# A nanobody against a DUF7054 domain-containing protein

The target, a DUF7054 domain-containing protein from Solanoideae: MHSGSRASPRFAVATASDARDKQYKLTKLLVNVNIQNSLGPVNLVMSPENTVGELIRAAIEIYVKEKRRPLLNRSDPLCYELHYSQFSMESLRKEEKLVNLGCRSFFVCPKPST

The starting nanobody: EVQVVESGGGLVQPGGSLRLSCAASGFTEPFSLYVVGWYRQAPGNQHERVAIISTSGKTTYPDSVKGRFTISRDNAKNTGYLQMNSLKSEDTAVYYCATARLKGNWISDAYWGQGTQVTVSS

Predicted complex (target, then binder):
Amino acid sequence: MHSGSRASPRFAVATASDARDKQYKLTKLLVNVNIQNSLGPVNLVMSPENTVGELIRAAIEIYVKEKRRPLLNRSDPLCYELHYSQFSMESLRKEEKLVNLGCRSFFVCPKPST
Amino acid sequence: EVQVVESGGGLVQPGGSLRLSCAASGFTEPFSLYVVGWYRQAPGNQHERVAIISTSGKTTYPDSVKGRFTISRDNAKNTGYLQMNSLKSEDTAVYYCATARLKGNWISDAYWGQGTQVTVSS
């Protein structure tokens, strides 16, 4: 698997319009999640106020519900972590809100044990 | 042109060892600015990330290889390495090296090798 994608923040940006126009309220986000060992990404619609933990759960649940191949060895979302890409060593905090992240494409892999 | 080339694959018996090399060339930026990773694709499976070494030398491994595989780098030689010990049949795969330069939350550039076959069988 490789990731050549670049992701830009998609947040409300202030413009010359009034304050409500400057706050393009993101009611939903389109998020692309590459789960390790999967044949293709999972695309999800999420709220900006959803957390990383909720994204991981949603991605794993959709993968299982859609009976995607190959089957996951573990279907418990708590066994997984989220990264900005397959090249990123550090995982994202589960409590972090999606609206605060700088991209909409992510990588999910199993948590290493301690 | 920028190139990443893996070498060191081959046939080995269970319990054996192999050392893979990842030679980088043609980079306009210092190799030390790149994360190096090893990935593998087994028959019938998607690929798995098996090792990452950061620009500061920190490493991480999934449970499937932790304790058996060691990633390292020699920035002076523009080369990354994967030492694979106690090999098992389930380690049979094509192994790919990748290098990536990260800027904040996104990939500035990334380069993949063409892969080297590792076969573990008796």
């Amino acid at each position: 698997m490789h990731s050549g994608s670049r992701a830009s923040p998609r947040f409300a940006v202030a413009t010359a319009s009034d304050a409500r126009d400057k706050q393009y309220k993101l009611t939903k986000l389109l998020v692309n999640v590459n789960i390790q060992n999967s044949l293709g990404p999972v695309n999800l619609v999420m709220s900006p106020e959803n957390t990383v933990g909720e994204l991981i759960r949603a991605a794993i649940e959709i993968y299982v519900k859609e009976k995607r191949r190959p089957l996951l060895n573990r279907s418990d979302p708590l066994c997984y972590e989220l990264h900005y890409s397959q090249f990123s060593m550090e995982s994202l905090r589960k409590e972090e809100k999606l609206v605060n992240l700088g991209c909409r494409s992510f990588f999910v892999c199993p948590k290493p044990s301690t | 042109e920028v190139q990443v080339v893996e070498s060191g694959g081959g046939l080995v018996q269970p319990g054996g060892s192999l050392r893979l090399s990842c030679a980088a060339s043609g980079f306009t930026e210092p190799f030390s600015l790149y994360v190096v990773g090893w990935y593998r694709q087994a028959p019938g499976n998607q690929h798995e990330r098996v090792a990452i070494i950061s620009t500061s030398g920190k490493t991480t491994y999934p449970d499937s290889v932790k304790g058996r595989f060691t990633i390292s780098r020699d920035n002076a030689k523009n080369t990354g390495y994967l030492q694979m010990n106690s090999l098992k049949s389930e380690d049979t795969a094509v192994y790919y090296c990748a290098t990536a330069r990260l800027k904040g939350n996104w990939i500035s550039d990334a380069y993949w090798g063409q892969g080297t076959q590792v076969t573990v069988s008796s």

Residues are numbered sequentially along each chain, without an antibody numbering scheme. All structures and effects on binding here are a model's predictions, presumably reasonable but never measured.

The site centres on a target loop running from Y84 to M89. Target F87 lies among nanobody CDR3 residues A98, A100, I107 and A110 and framework residues Y39 and W112. Target M89 meets I52, K58 and T60 of CDR2, while target Y84 meets N105 of CDR3. The framework adds hydrogen bonds: Y39 and R49 to the loop's backbone, R49 to target Q36, and D63 and K66 to target S113. Each variant makes one change to the current lead, which is initially the starting nanobody.

1. Our model suggests that L102H greatly hinders recognition of the target. In the lead, this CDR3 leucine only grazes target F87 and S88, yet with histidine the nanobody cannot be placed reliably. A polar ring may be a poor neighbour for the target's phenylalanine. The change is dropped.

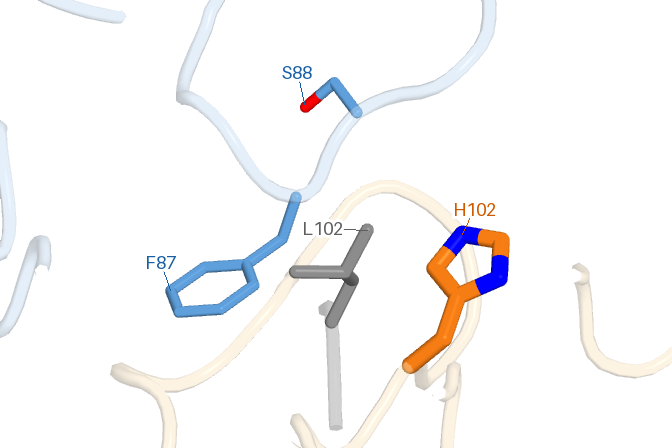
L102H overlaid on the lead's pose, with the old side chain in gray, the new one in orange and target F87 and S88 in blue. The close-ups each come from a single predicted structure, whose polar contacts are dashed; the text goes by what most predictions agree on, which may be fewer bonds.

2. The predicted interaction of the W106E variant keeps about the strength of the current lead. Neither side chain at this CDR3 position makes lasting contact with the target, which may explain why so drastic a swap is tolerated. Nanobody K66 loses its hydrogen bond to the target S113 backbone at no evident cost. The lead stays.

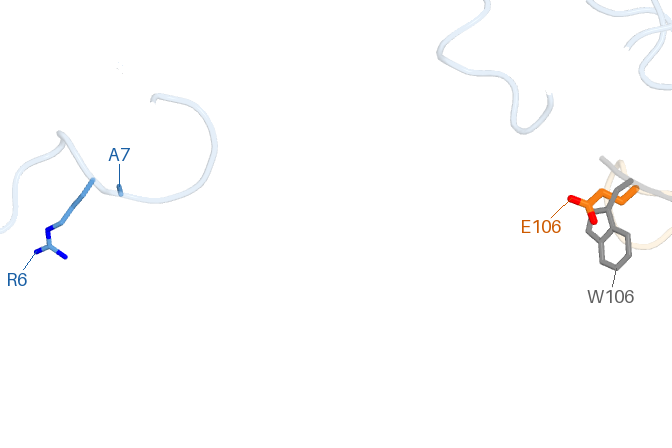
W106E, with target R6 and A7.

3. Variant S54D, modelled against the target, shows a large loss in affinity. The small CDR2 serine sits at the edge of target M89, and aspartate leaves no dependable binding arrangement. A charge is plausibly costly beside a hydrophobic methionine, so serine is retained.

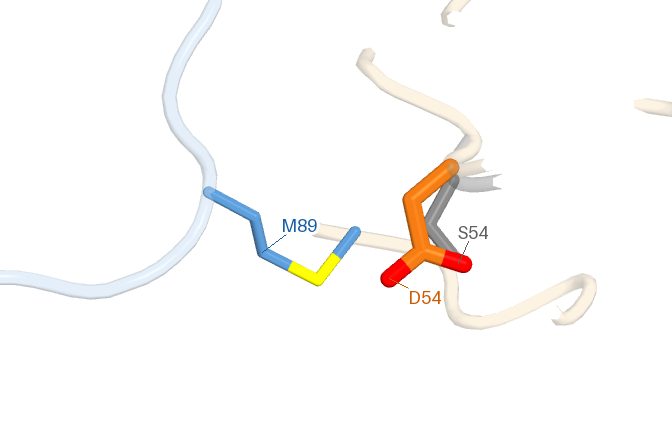
S54D overlaid on the lead's pose, with target M89.

4. Predicted binding after K58W is far worse than that of the current lead. CDR2 K58 rests against target M89, a contact that suits the flexible hydrocarbon stem of lysine. With tryptophan the model finds no convincing complex, perhaps because the rigid rings do not fit. Lysine stays.

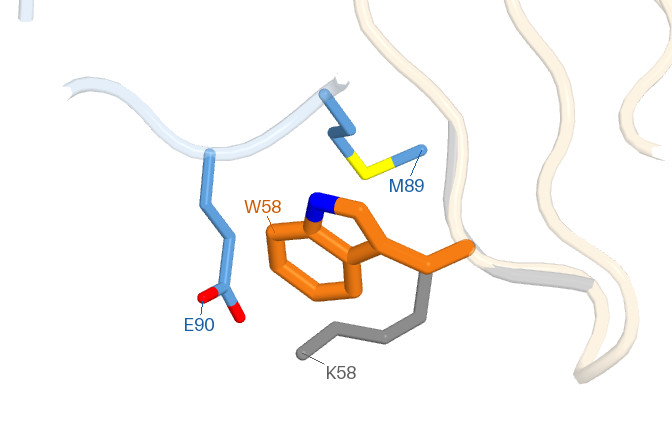
K58W overlaid on the lead's pose, with target M89 and E90.

5. When N105G is introduced, predicted binding is weakened. The CDR3 asparagine lies against target Y84, whereas glycine hardly reaches it. The nanobody shifts, and its K66 loses the hydrogen bond to the target S113 backbone. Removing the side chain probably costs packing and may loosen the loop. The change is not kept.

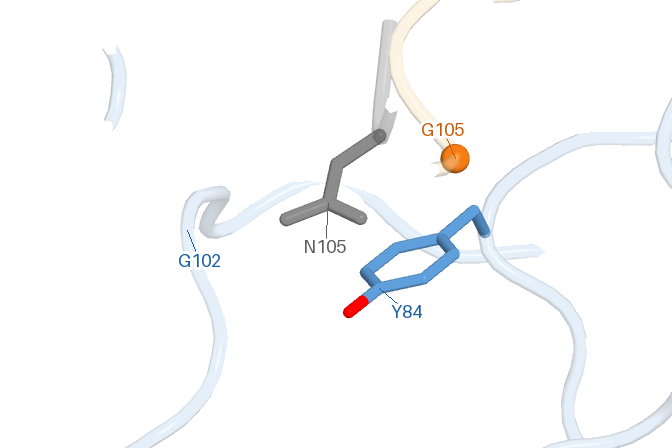
N105G, with target Y84 and G102.

6. The model suggests that L102V severely hinders recognition. Leucine's light contact with target F87 and S88 gives way to an uncertain placement. Valine is also hydrophobic but is shorter and branches nearer the backbone, so shape seems to matter as well as polarity. Leucine stays.

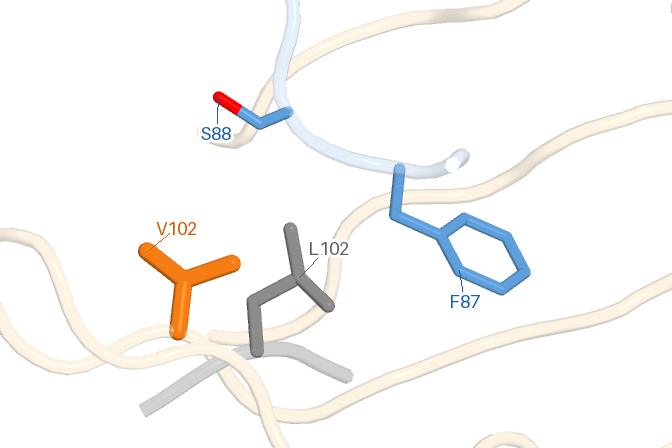
L102V, with target F87 and S88.

7. The modelled interaction of the K58E variant loses much of the current lead's strength. Lysine lies along target M89, but glutamate yields no settled complex. It both shortens the hydrocarbon stem and reverses the charge near target E90, and either could be responsible. The lead is unchanged.

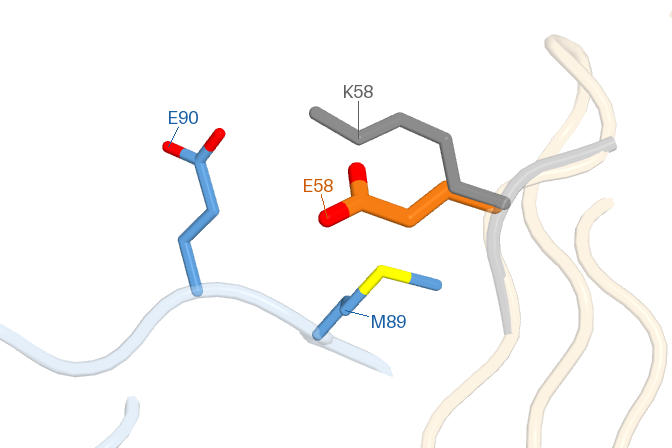
K58E overlaid on the lead's pose, with target M89 and E90.

8. Variant L102W shows a large loss in predicted affinity. A bigger side chain could in principle extend leucine's slight contact with target F87 and S88, but the model can no longer position the nanobody with confidence. There may be too little room for tryptophan, and it is discarded.

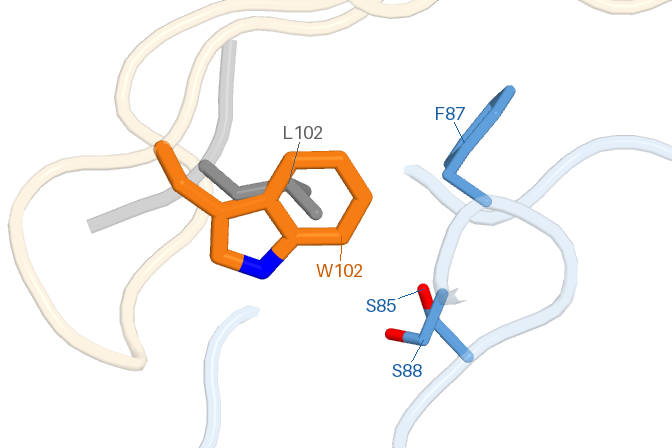
L102W overlaid on the lead's pose, with target S85, F87 and S88.

9. Binding after S54V is expected to be far worse than that of the current lead. Serine just brushes target M89, and valine, although a natural partner for methionine, gives no reliable complex. Charge therefore cannot explain both results here. Serine's small size or its hydroxyl may be what counts, and it stays.

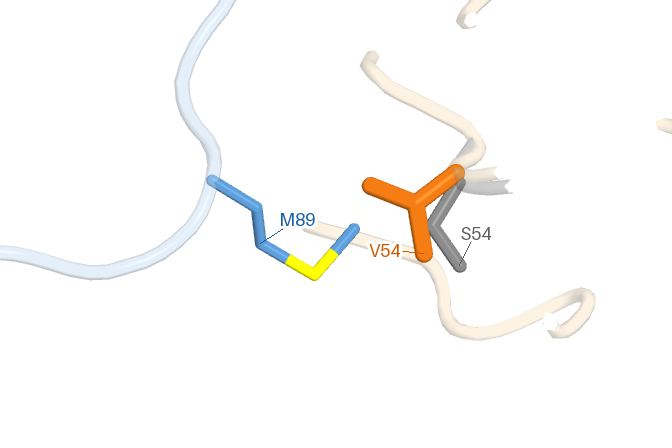
S54V overlaid on the lead's pose, with target M89.

10. When K58V is introduced, computed binding is sharply weakened. The lysine contact with target M89 is replaced by no trustworthy arrangement. Aromatic, acidic and short hydrophobic replacements all fare badly, suggesting a need for lysine's flexible reach, its positive charge or both. The lead holds.

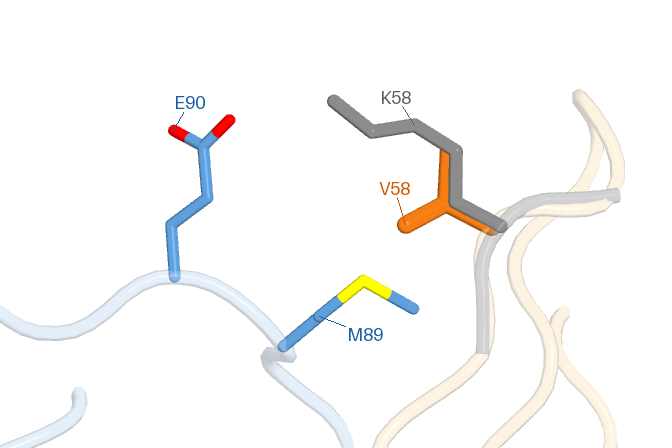
K58V overlaid on the lead's pose, with target M89 and E90.

11. Our model suggests that A98Y strongly hinders recognition. A98, at the base of CDR3, lines the hollow that receives target F87, and with tyrosine the binding mode becomes uncertain. The new ring probably takes space that the target's ring needs. Alanine is kept.

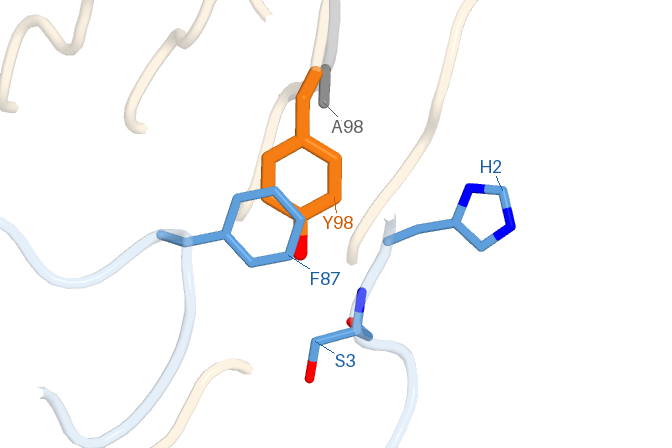
A98Y overlaid on the lead's pose, with target H2, S3 and F87.

12. The W106D variant roughly keeps the predicted strength of the current lead. Like tryptophan, aspartate has no persistent partner on the target. The nanobody shifts and its A98 loses contact with target F87, without a clear penalty. Position 106 thus accepts either acid, but neither is adopted.

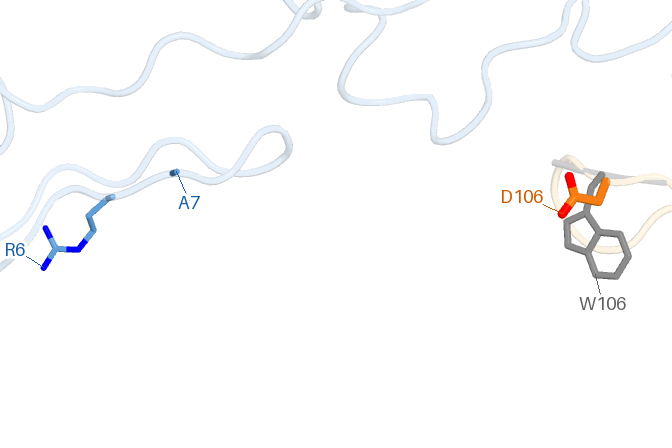
W106D, with target R6 and A7.

13. Variant S108R shows essentially no change in computed affinity. Neither serine nor arginine at this CDR3 position engages the target consistently, so the extra length and positive charge appear to go unused. The lead stays.

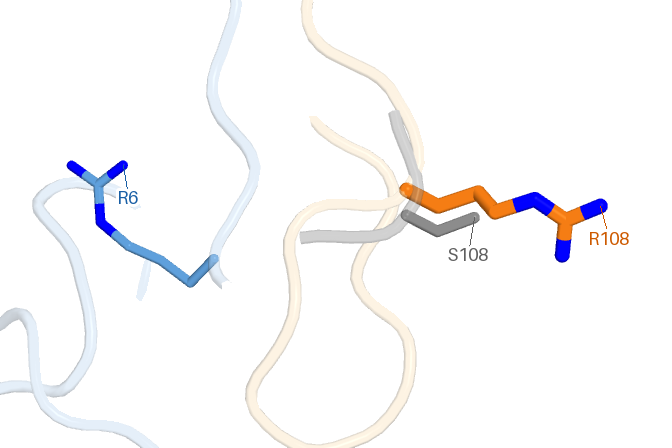
S108R, with target R6.

14. Predicted binding after A98T is far worse than that of the current lead. Alanine's methyl group touches target F87, whereas threonine leaves the complex poorly defined. Even a modest addition of bulk, or of polarity, seems too much here. The change is dropped.

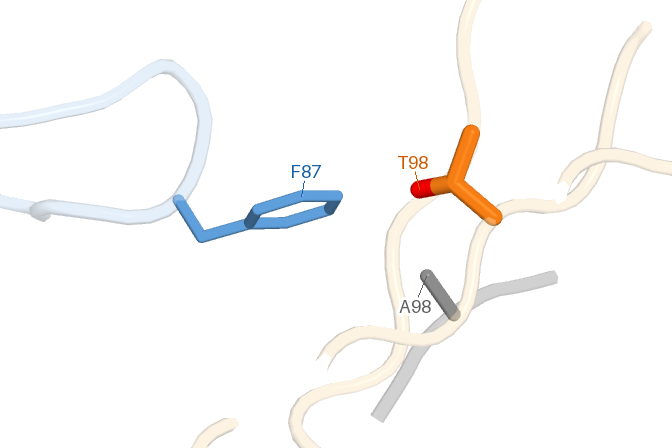
A98T, with target F87.

15. When L102Q is introduced, modelled binding is greatly weakened. Glutamine is close to leucine in size but polar, and no credible placement remains. Leucine's faint contacts with target F87 and S88 do not by themselves explain why every replacement fares so poorly. It may also help shape CDR3, and it is retained.

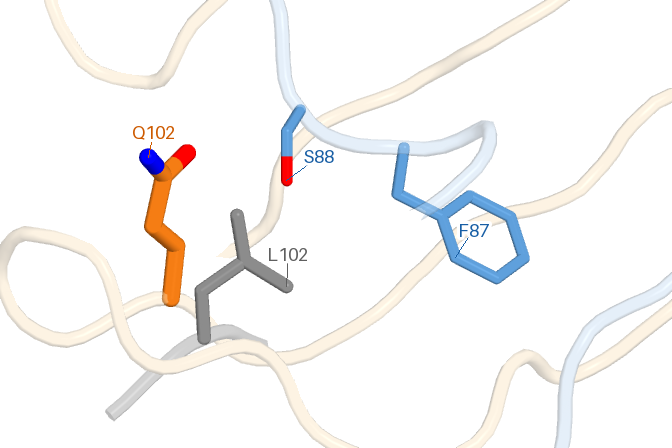
L102Q overlaid on the lead's pose, with target F87 and S88.

16. The model suggests that A98V greatly hinders recognition. Alanine's fit against target F87 again gives way to an unresolved complex. Valine resembles threonine in shape but has no hydroxyl, which points to bulk as the problem shared by the replacements here. Alanine stays.

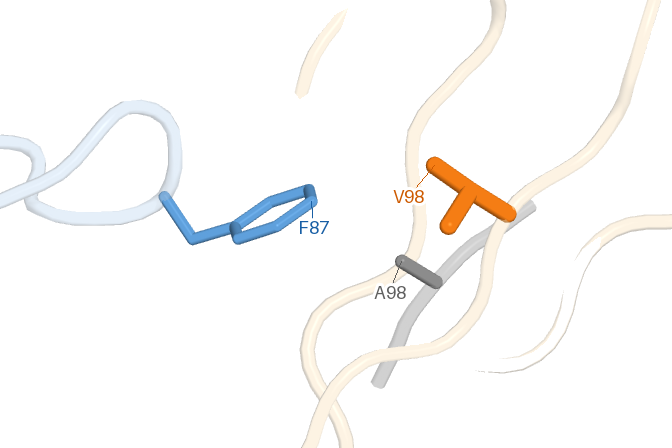
A98V, with target F87.

17. The predicted interaction of the N105F variant gains strength over the current lead. Asparagine contacts only target Y84, while phenylalanine also reaches target G102 and C103. The nanobody shifts, and its Q46 gains a hydrogen bond to target N37. A broad, nonpolar ring plausibly covers this patch better. N105F becomes the current lead.

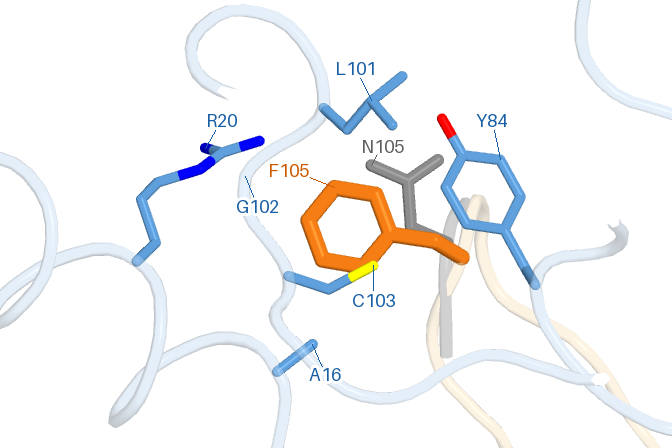
N105F, with the previous nanobody overlaid on the new pose and target residues including Y84, L101, G102 and C103.

18. Variant F105H shows a loss in predicted affinity. Histidine stays against target Y84 and adds a hydrogen bond to it, but gives up target G102 and C103. The new bond apparently does not repay the lost packing, perhaps because polar groups must shed water to pair. Phenylalanine is kept.

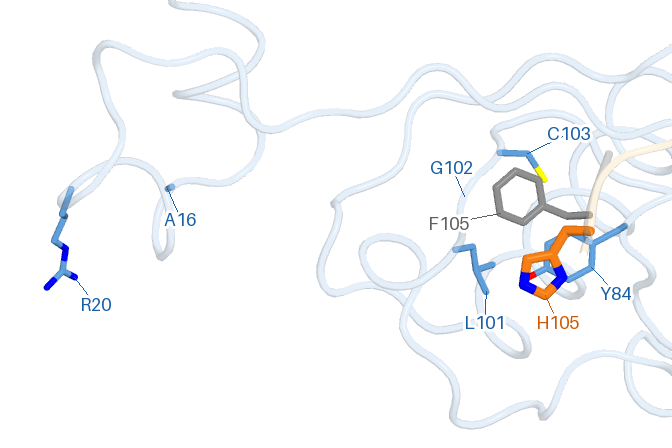
F105H, with target residues including Y84, G102 and C103.

19. Predicted binding after S108Y is far better than that of the current lead. Neither serine nor tyrosine holds a stable contact with the target. Elsewhere, nanobody Y39 loses contact with target F87, and nanobody Q46 loses its hydrogen bond to target N37. The contacts do not explain the gain. Tyrosine might steady CDR3 in a way that serine and arginine do not, but that is conjecture. The change is carried forward.

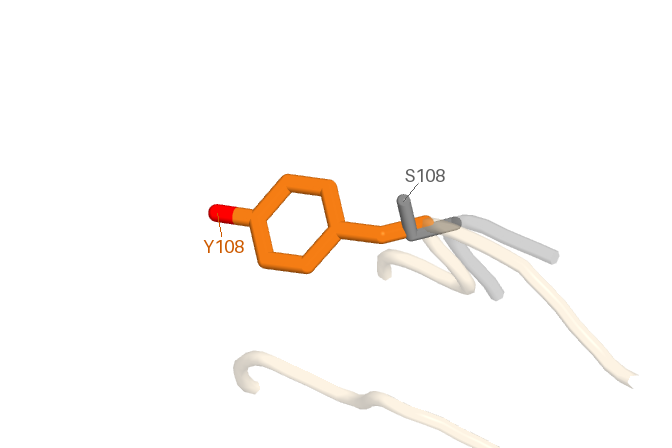
S108Y, with no target residue near enough to be drawn.

The best design overall is N105F/S108Y, which has a confidently modelled interface and is predicted to bind far better than the start: EVQVVESGGGLVQPGGSLRLSCAASGFTEPFSLYVVGWYRQAPGNQHERVAIISTSGKTTYPDSVKGRFTISRDNAKNTGYLQMNSLKSEDTAVYYCATARLKGFWIYDAYWGQGTQVTVSS

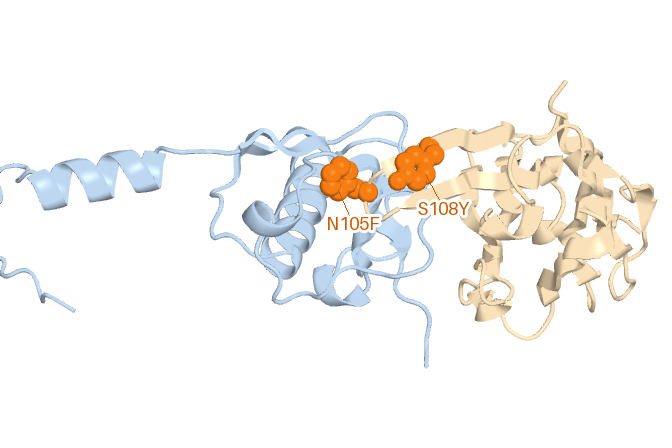
The whole final complex, with the target in pale blue, the nanobody in pale orange and the N105F/S108Y side chains as orange spheres.

Against this target, the predictions favor a hydrophobic cradle for target F87, built from nanobody A98, A100, L102, I107, A110 and W112. Position 98 does best as a small alanine and position 102 as leucine. Around target M89, they favor a small serine at nanobody position 54 and a long, flexible lysine at 58, alongside I52 and T60. Framework residues Y39, H47, R49, D63 and K66 supply hydrogen bonds in the final model, though no variant changes them.

The target patch of Y84, G102 and C103 is best served by a nonpolar aromatic ring at nanobody position 105. Tyrosine is favored at 108 without any steady target contact, and 106 tolerates acidic residues. The predictions argue against adding bulk at 54 or 98, replacing K58 or L102, and putting glycine or histidine at 105. As nanobody S54 and L102 show, a residue that only grazes the target is not necessarily free to change.